Reading the interface of a minibinder against a STAS/SEC14 domain protein

The starting design is a helical minibinder that rests its first and third helices against a STAS/SEC14 domain-containing protein from Plesiocystis pacifica. Every structure and every effect on binding described here comes from computation, with no experiment behind it.

Target: MSQVPRAPLVWQKSPVFSPTQTGPLDFVVSENLPPQPLTALVGLPPRPSPAARTQTVLRGAGWLLASGAFAVPGGCWHIRVRRQEYEGAETWGALLEGLIEHSEVEGERAIYLDLEKAPRISGLEATEALGALLAHCEAKGWPVAVVIAGDLIQKARVLRLLGHHAPLTARCVMSRAAALRWLKLAPRLAAL

Starting design: DEEEKRERVIRRLRRMIIEIITAEEEEDDELIWALLIAFHRFLKKNWELVPVKSAEEMMRILKEEISNEAAQRFIEEIEEDFRRLRRRR

Computed backbone of the complex, before any changes:
Amino acid sequence: MSQVPRAPLVWQKSPVFSPTQTGPLDFVVSENLPPQPLTALVGLPPRPSPAARTQTVLRGAGWLLASGAFAVPGGCWHIRVRRQEYEGAETWGALLEGLIEHSEVEGERAIYLDLEKAPRISGLEATEALGALLAHCEAKGWPVAVVIAGDLIQKARVLRLLGHHAPLTARCVMSRAAALRWLKLAPRLAAL
Amino acid sequence: DEEEKRERVIRRLRRMIIEIITAEEEEDDELIWALLIAFHRFLKKNWELVPVKSAEEMMRILKEEISNEAAQRFIEEIEEDFRRLRRRR
């Protein structure tokens, strides 16, 4: 019996990633950097690979999922969610499906979850969908850094989800530096 | 069983370390102190189940993450107490 996910509403409603699309809006490249490999652009050391790397980039309504984002142990997914075009539970479902479909090929085991411009998490279905994403990562032992802006209500909501679904793998932080510190530390804690 | 008990002890120590690091980032010194005391008691109660390499790494992580000098000295005390317990074998 296959675990058939619900039809991916994001893929039916939103364009699937295409190589002809312009690069992701504001994907750490907002600093107007010259053309260069993603790892050099985001300050990550290159991952070991046999040939020129192909980055996986998936986009949907209000979200981005990209491999190879940061030089952390085991590689790192960059997830970004923005208020514009955010679809609640559908957004989180699409992100989880993307992670499931691509993680075996890409080998990335850490997640930088950028919620700095995301809407506040609200509504039962959206909250449960984000919880499912977090629980999936916890079950896999994948560290997650959830990056928020200075919204205390969002912080409280995220902390509740992390405590319930991902108490050993996920932290809520307010800066890229804190996120990267956690993603580098978490494998050491997992190896205890 | 024994392996399962050891896993539960290690998971709880991991949670305590994460809580301590969180309190350090929030600069909540009173909470840091309370959590370190709790960590010390739990480690001392369960020392036989904690591998030496794991305990050493826990102390390294705490020393790297906590900046307060008094807390640093307390972490060294925790480490010394663990070493004393090991030497009784």
């Amino acid at each position: 019996m296959s675990q058939v996910p619900r039809a991916p509403l994001v893929w039916q409603k939103s364009p699937v990633f295409s190589p002809t699309q312009t690069g992701p809006l504001d994907f750490v490249v907002s600093e107007n950097l010259p053309p260069q490999p993603l790892t050099a652009l985001v300050g990550l050391p290159p991952r070991p690979s046999p040939a020129a790397r192909t980055q996986t980039v998936l986009r949907g309504a209000g979200w981005l999922l990209a491999s190879g984002a940061f030089a952390v142990p085991g590689g790192c997914w960059h997830i970004r969610v923005r208020r514009q075009e955010y679809e609640g539970a559908e957004t989180w479902g699409a992100l989880l499906e993307g992670l499931i479909e691509h993680s075996e090929v890409e080998g990335e085991r850490a997640i930088y979850l950028d919620l700095e411009k995301a809407p506040r998490i609200s509504g039962l279905e959206a909250t449960e969908a984000l919880g499912a994403l977090l629980a999936h990562c916890e079950a896999k032992g994948w560290p997650v850094a959830v990056v928020i802006a200075g919204d205390l209500i969002q912080k409280a909501r995220v902390l509740r989800l992390l405590g319930h679904h991902a108490p050993l793998t996920a932290r809520c932080v307010m800066s890229r530096a804190a996120a990267l510190r956690w993603l580098k530390l978490a494998p050491r804690l997992a190896a205890l | 069983d024994e392996e399962e008990k050891r896993e539960r002890v290690i998971r709880r120590l991991r949670r305590m370390i994460i809580e301590i690091i969180t309190a350090e980032e929030e600069e909540d010194d009173e909470l840091i102190w309370a959590l370190l005391i709790a960590f010390h008691r739990f480690l001392k109660k369960n020392w036989e189940l904690v591998p030496v390499k794991s305990a050493e790494e826990m102390m390294r992580i705490l020393k790297e993450e906590i900046s307060n000098e008094a807390a640093q000295r307390f972490i060294e005390e925790i480490e010394e107490d663990f070493r004393r317990l090991r030497r009784r074998r």

In the paragraphs below, residues numbered above 100 are the target's and the rest are the binder's. On helix 1, I10, I17 and I18 meet a hydrophobic patch formed by L168, W182, L189 and L192. R11 touches L168, R15 touches P167, and R14 lies across L168, L189 and A190, hydrogen-bonding to the backbone of L189. Further along, T22 and E25 engage R171, and E26 pairs with K155. From helix 3, M58 meets L192, I61 covers L185, R188 and L189, and S54 hydrogen-bonds to the L192 backbone. E57 and E64 form salt bridges with R188, and E65 with R181. This design is our first baseline, the best so far, from which each mutant is made.

1. What does R11→Y + E26→L + E57→D + E64→Y do? The modelled interaction gets much weaker. Y11 still touches L168, but the salt bridges from positions 26, 57 and 64 vanish and the binder shifts. Leucine and tyrosine cannot pair with a positive charge, and aspartate may be too short to reach R188.

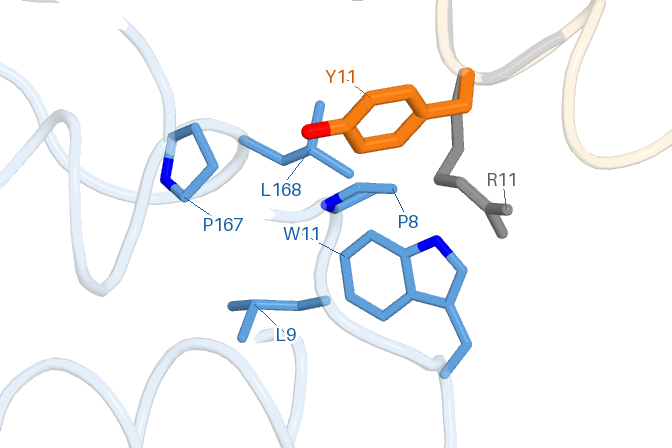
R11→Y near target P167 and L168, with the old binder laid onto the new pose; close-ups show old side chains in gray, new ones in orange and target residues in blue. Throughout, dashed lines are the polar contacts of just the one model drawn; only those that persist from model to model count as bonds in the text.

2. How does I10→G + E64→S fare? It is predicted to be strongly deleterious. Glycine has no side chain to meet L192, and S64 only grazes R181 instead of pairing with R188. Glycine also tends to destabilize helices, which may add to the cost.

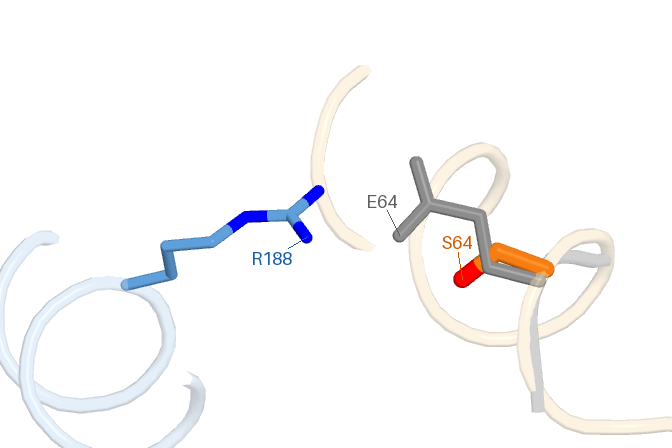
E64→S beside target R188.

3. And R14→S + E64→P? This mutant is expected to be a far weaker binder. Serine gives up the arginine's broad contact and backbone hydrogen bond, while proline loses R188 and probably distorts helix 3. The binder moves, and E26 and S54 lose their partners too.

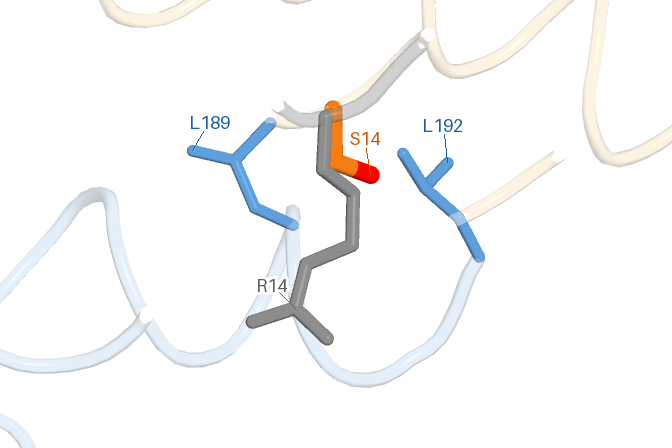
R14→S near target L189 and L192, with the old binder laid onto the new pose.

4. What follows from R14→I + I61→V? The modelled interface deteriorates. I14 reaches L168, L189 and L192, but its side chain cannot donate a hydrogen bond. The smaller V61 no longer touches R188, and I18 slips off L189. Hydrophobic contact alone may not replace what R14 offers.

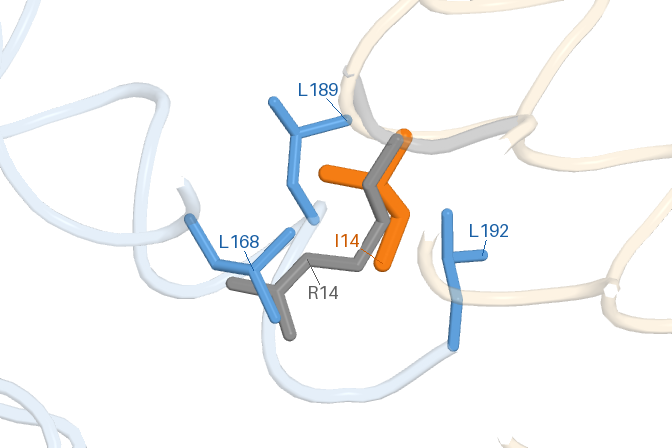
R14→I among target L168, L189 and L192.

5. Where does I17→L + T22→V + R60→E + E64→A lead? The modelled interaction weakens greatly. L17 stays on L189, but V22 touches R171 without the hydrogen bond. E60 removes a like charge near R188 yet hardly reaches it, and A64 loses its salt bridge. E25 gains one with R181, while E26 and S54 lose their contacts.

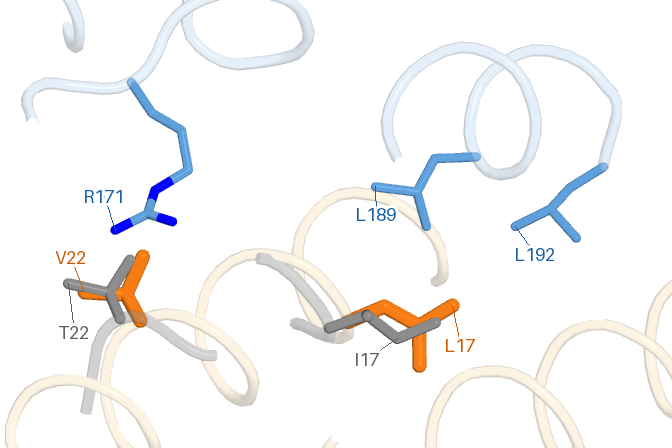
I17→L + T22→V with target R171, L189 and L192.

6. What about S54→L + M58→L + I61→D + E65→W? The combination is predicted to be highly deleterious, and the model cannot place the binder reliably. With no new contacts to read, one suspect is D61, which puts a charge where isoleucine covered L185 and L189.

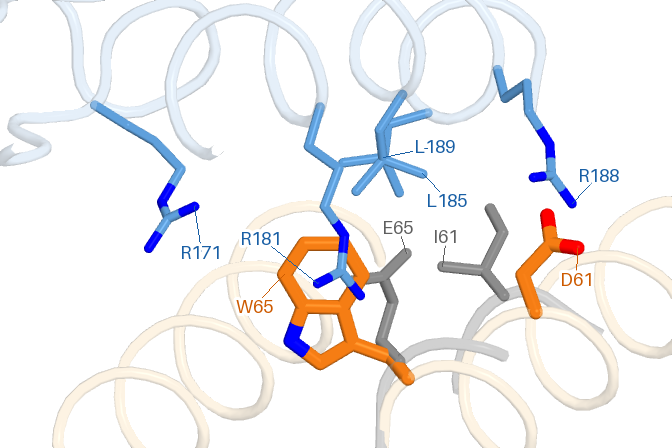
I61→D + E65→W near target R181, L185, R188 and L189, with the mutant laid onto the baseline's pose.

7. How does the interface respond to R14→K + I21→M? A weaker binder is expected. Lysine keeps the hydrogen bond to L189 but exchanges L168 and A190 for L192, and S54 loses its hydrogen bond. M21 settles against R171 and L185, which isoleucine only brushed. Positive charge at 14 may not be enough without arginine's shape.

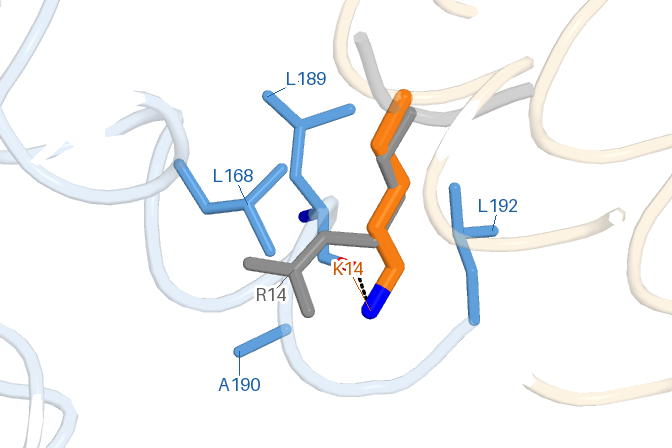
R14→K with target L168, L189, A190 and L192.

8. What comes of R14→Y + R15→L + E26→N + I61→V? The modelled interface deteriorates sharply, leaving no trustworthy placement. The mutations remove R14, neutralize the partner of K155 and shrink the side chain at 61, but their separate effects cannot be read.

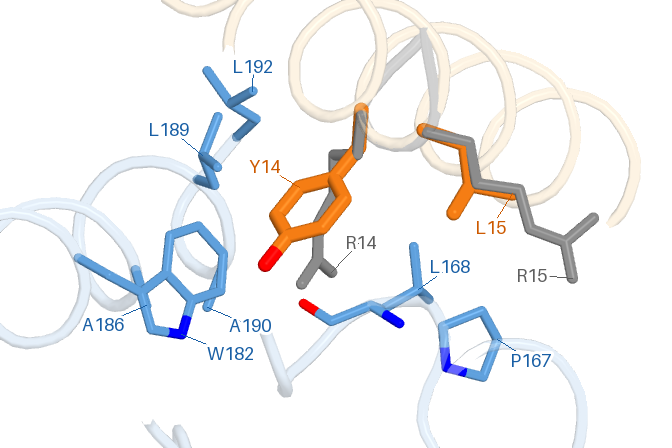
R14→Y + R15→L near target P167, L168 and L189, with the mutant laid onto the baseline's pose.

9. What happens with I17→L + I21→T + E64→K + E65→M? The set is predicted to be about neutral, so the baseline stays. L17 keeps L189, but K64 brings a like charge toward R188 and M65 loses the bridge to R181. In a shifted pose, T21 and the I18 backbone hydrogen-bond to R171, E25 switches from R171 to R181, and R14 moves its hydrogen bond to the L168 backbone. These gains may offset the losses, so E64 is not indispensable in every setting.

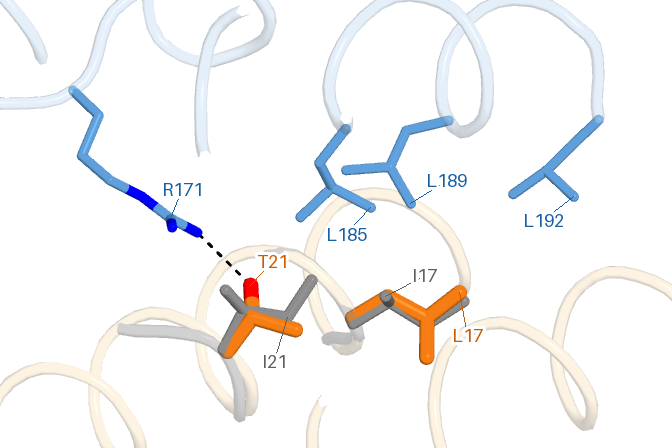
I17→L + I21→T near target R171, L185 and L189, with the old binder laid onto the new pose.

10. What should we expect of R14→E + I18→M + S54→L + E65→M? The modelled interaction gets far weaker, and the binder's position becomes uncertain. Reversing the charge at 14 while changing the central I18 plausibly disturbs helix 1, though no contacts are available to confirm it.

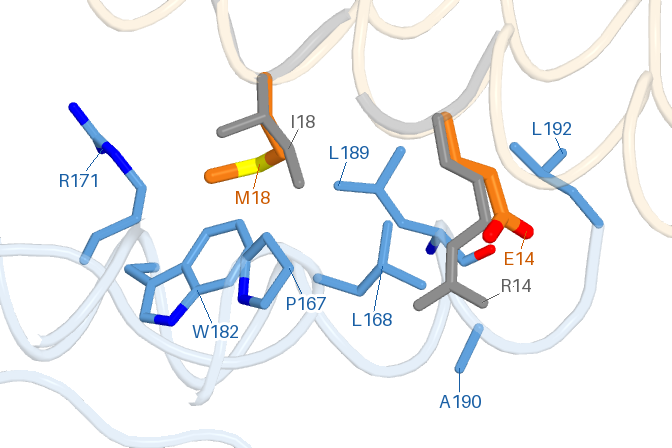
R14→E + I18→M near target L168, W182 and L189, with the mutant laid onto the baseline's pose.

11. And the pair R14→I + M58→F? It is expected to be a much weaker binder. F58 still meets L192, and I14 meets L168 and L189, but both R14's and S54's hydrogen bonds to the target backbone are gone. As in mutant 4, I18 leaves L189, hinting that isoleucine at 14 unsettles its neighbor.

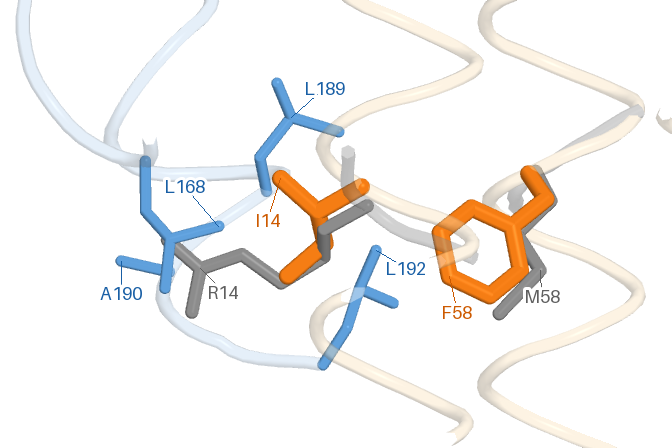
R14→I + M58→F with target L168, L189, A190 and L192.

12. How does R14→E + E65→V turn out? The modelled interface deteriorates badly. E14 retains only L189, and V65 loses R181 while scarcely reaching L185. As the binder shifts, R11 and I18 leave L168, and I18 leaves W182 as well, so the damage extends beyond the mutated sites.

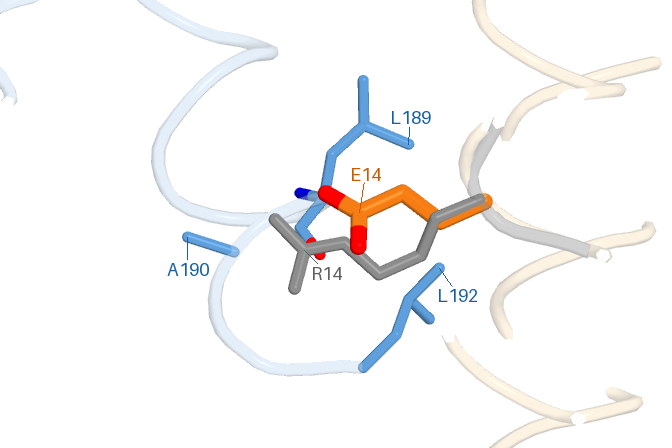
R14→E near target L189, A190 and L192, with the old binder laid onto the new pose.

13. What is the effect of R15→W + E25→R + I61→V + E64→R? It is predicted to be severely deleterious, with no dependable arrangement of the complex. Arginines replace the glutamates that faced R171 and R188, so repulsion is a reasonable guess, although the bulky W15 or smaller V61 could contribute.

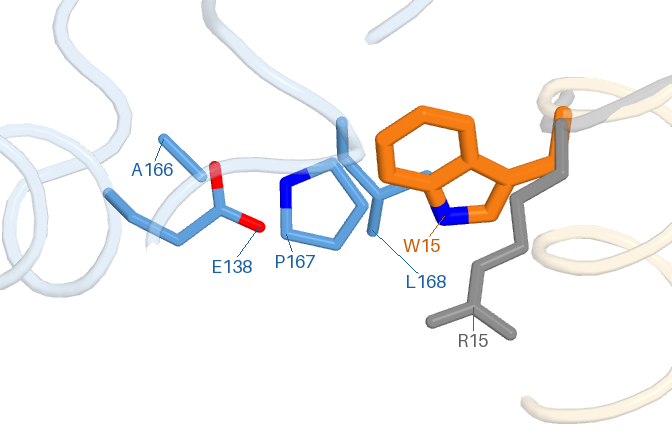
R15→W near target P167 and L168, with the mutant laid onto the baseline's pose.

14. What about R15→L + E76→S? The modelled interaction gets stronger, and this mutant becomes the baseline. L15 keeps P167 and adds L168, a good chemical match for that nonpolar loop, although S54 loses its hydrogen bond. Position 76, on helix 4, has no stable target contact before or after, so L15 is the likelier cause. Its presence in mutant 8 shows that it cannot rescue every combination.

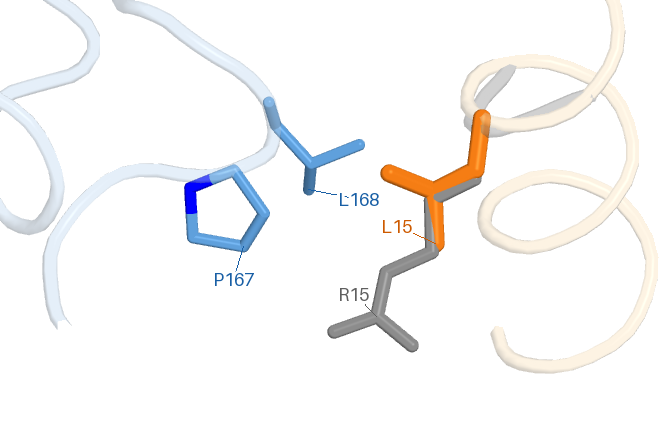
R15→L beside target P167 and L168.

15. On this baseline, what does M16→R + I21→L + T22→N + A38→E do? The modelled interface improves, and all four mutations are carried forward. Where I21 made only glancing contact, L21 rests against W182 and forms a backbone hydrogen bond with R171. N22 preserves threonine's hydrogen bond to R171. I18 gains contact with R171, and E65 with R181 and L185, while E25 loses its salt bridge. R16 and E38 stay clear of the target, suggesting that the benefit comes from the fit around R171 and W182.

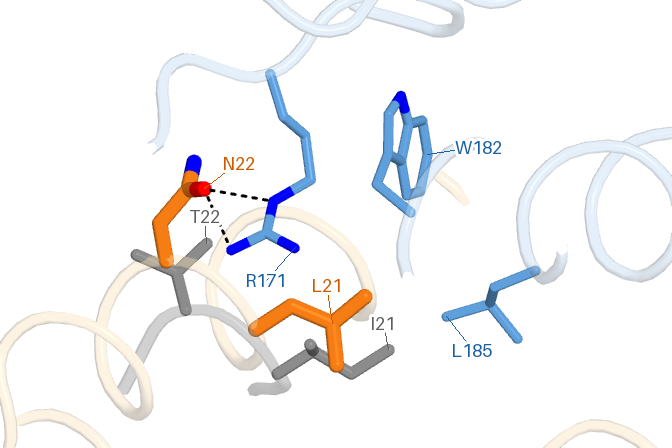
I21→L + T22→N with target R171, W182 and L185.

16. What does R11→K + E26→Q + E57→Q + M58→V bring? Against the updated baseline, it is predicted to be deleterious. K11 keeps L168, Q57 and V58 keep L192, and R14 gains A190. The neutral glutamines, however, give up the salt bridges to K155 and R188, which probably explains the decline.

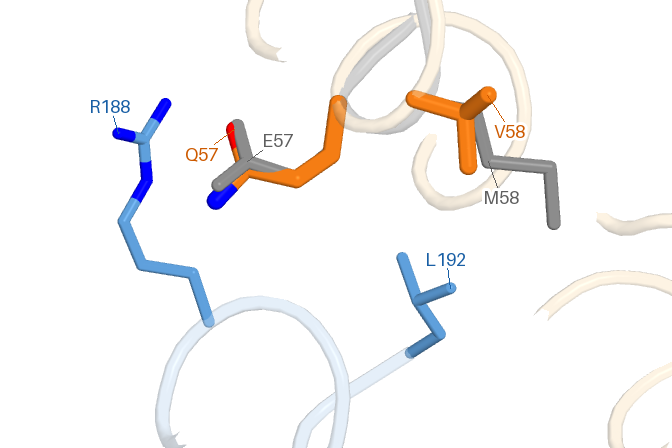
E57→Q + M58→V near target R188 and L192, with the old binder laid onto the new pose.

The best design overall is mutant 15, carrying R15→L + M16→R + I21→L + T22→N + A38→E + E76→S. Its interface is modelled with confidence, and it is expected to be a stronger binder than the starting design.

Final design: DEEEKRERVIRRLRLRIIEILNAEEEEDDELIWALLIEFHRFLKKNWELVPVKSAEEMMRILKEEISNEAAQRFISEIEEDFRRLRRRR

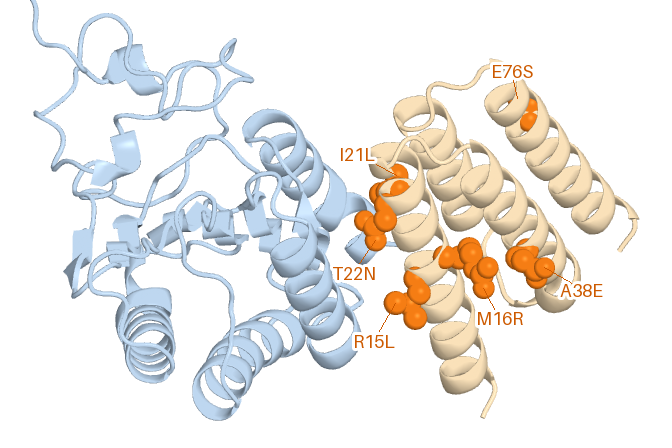
The final complex, with the target in pale blue, the binder in pale orange and side chains that differ from the start as orange spheres.

What does this target want from a binder? The predictions favor a hydrophobic face, with I10, L15, I17, I18 and L21 on helix 1 and M58 and I61 on helix 3 covering P167, L168, W182, L185, L189 and L192. They favor arginine at 14, which combines broad contact with a hydrogen bond to the target backbone. Every mutant replacing it is predicted to be weaker, though each carries other mutations too. Around this core they favor a hydrogen-bonding side chain at 22 for R171, and glutamates at 26, 57, 64 and 65 facing K155, R188 and R181. The E25 salt bridge and S54 hydrogen bond appear dispensable. The predictions argue against shrinking or charging the hydrophobic positions, putting glycine or proline in the contact helices, and stripping away the acidic rim without making compensating contacts.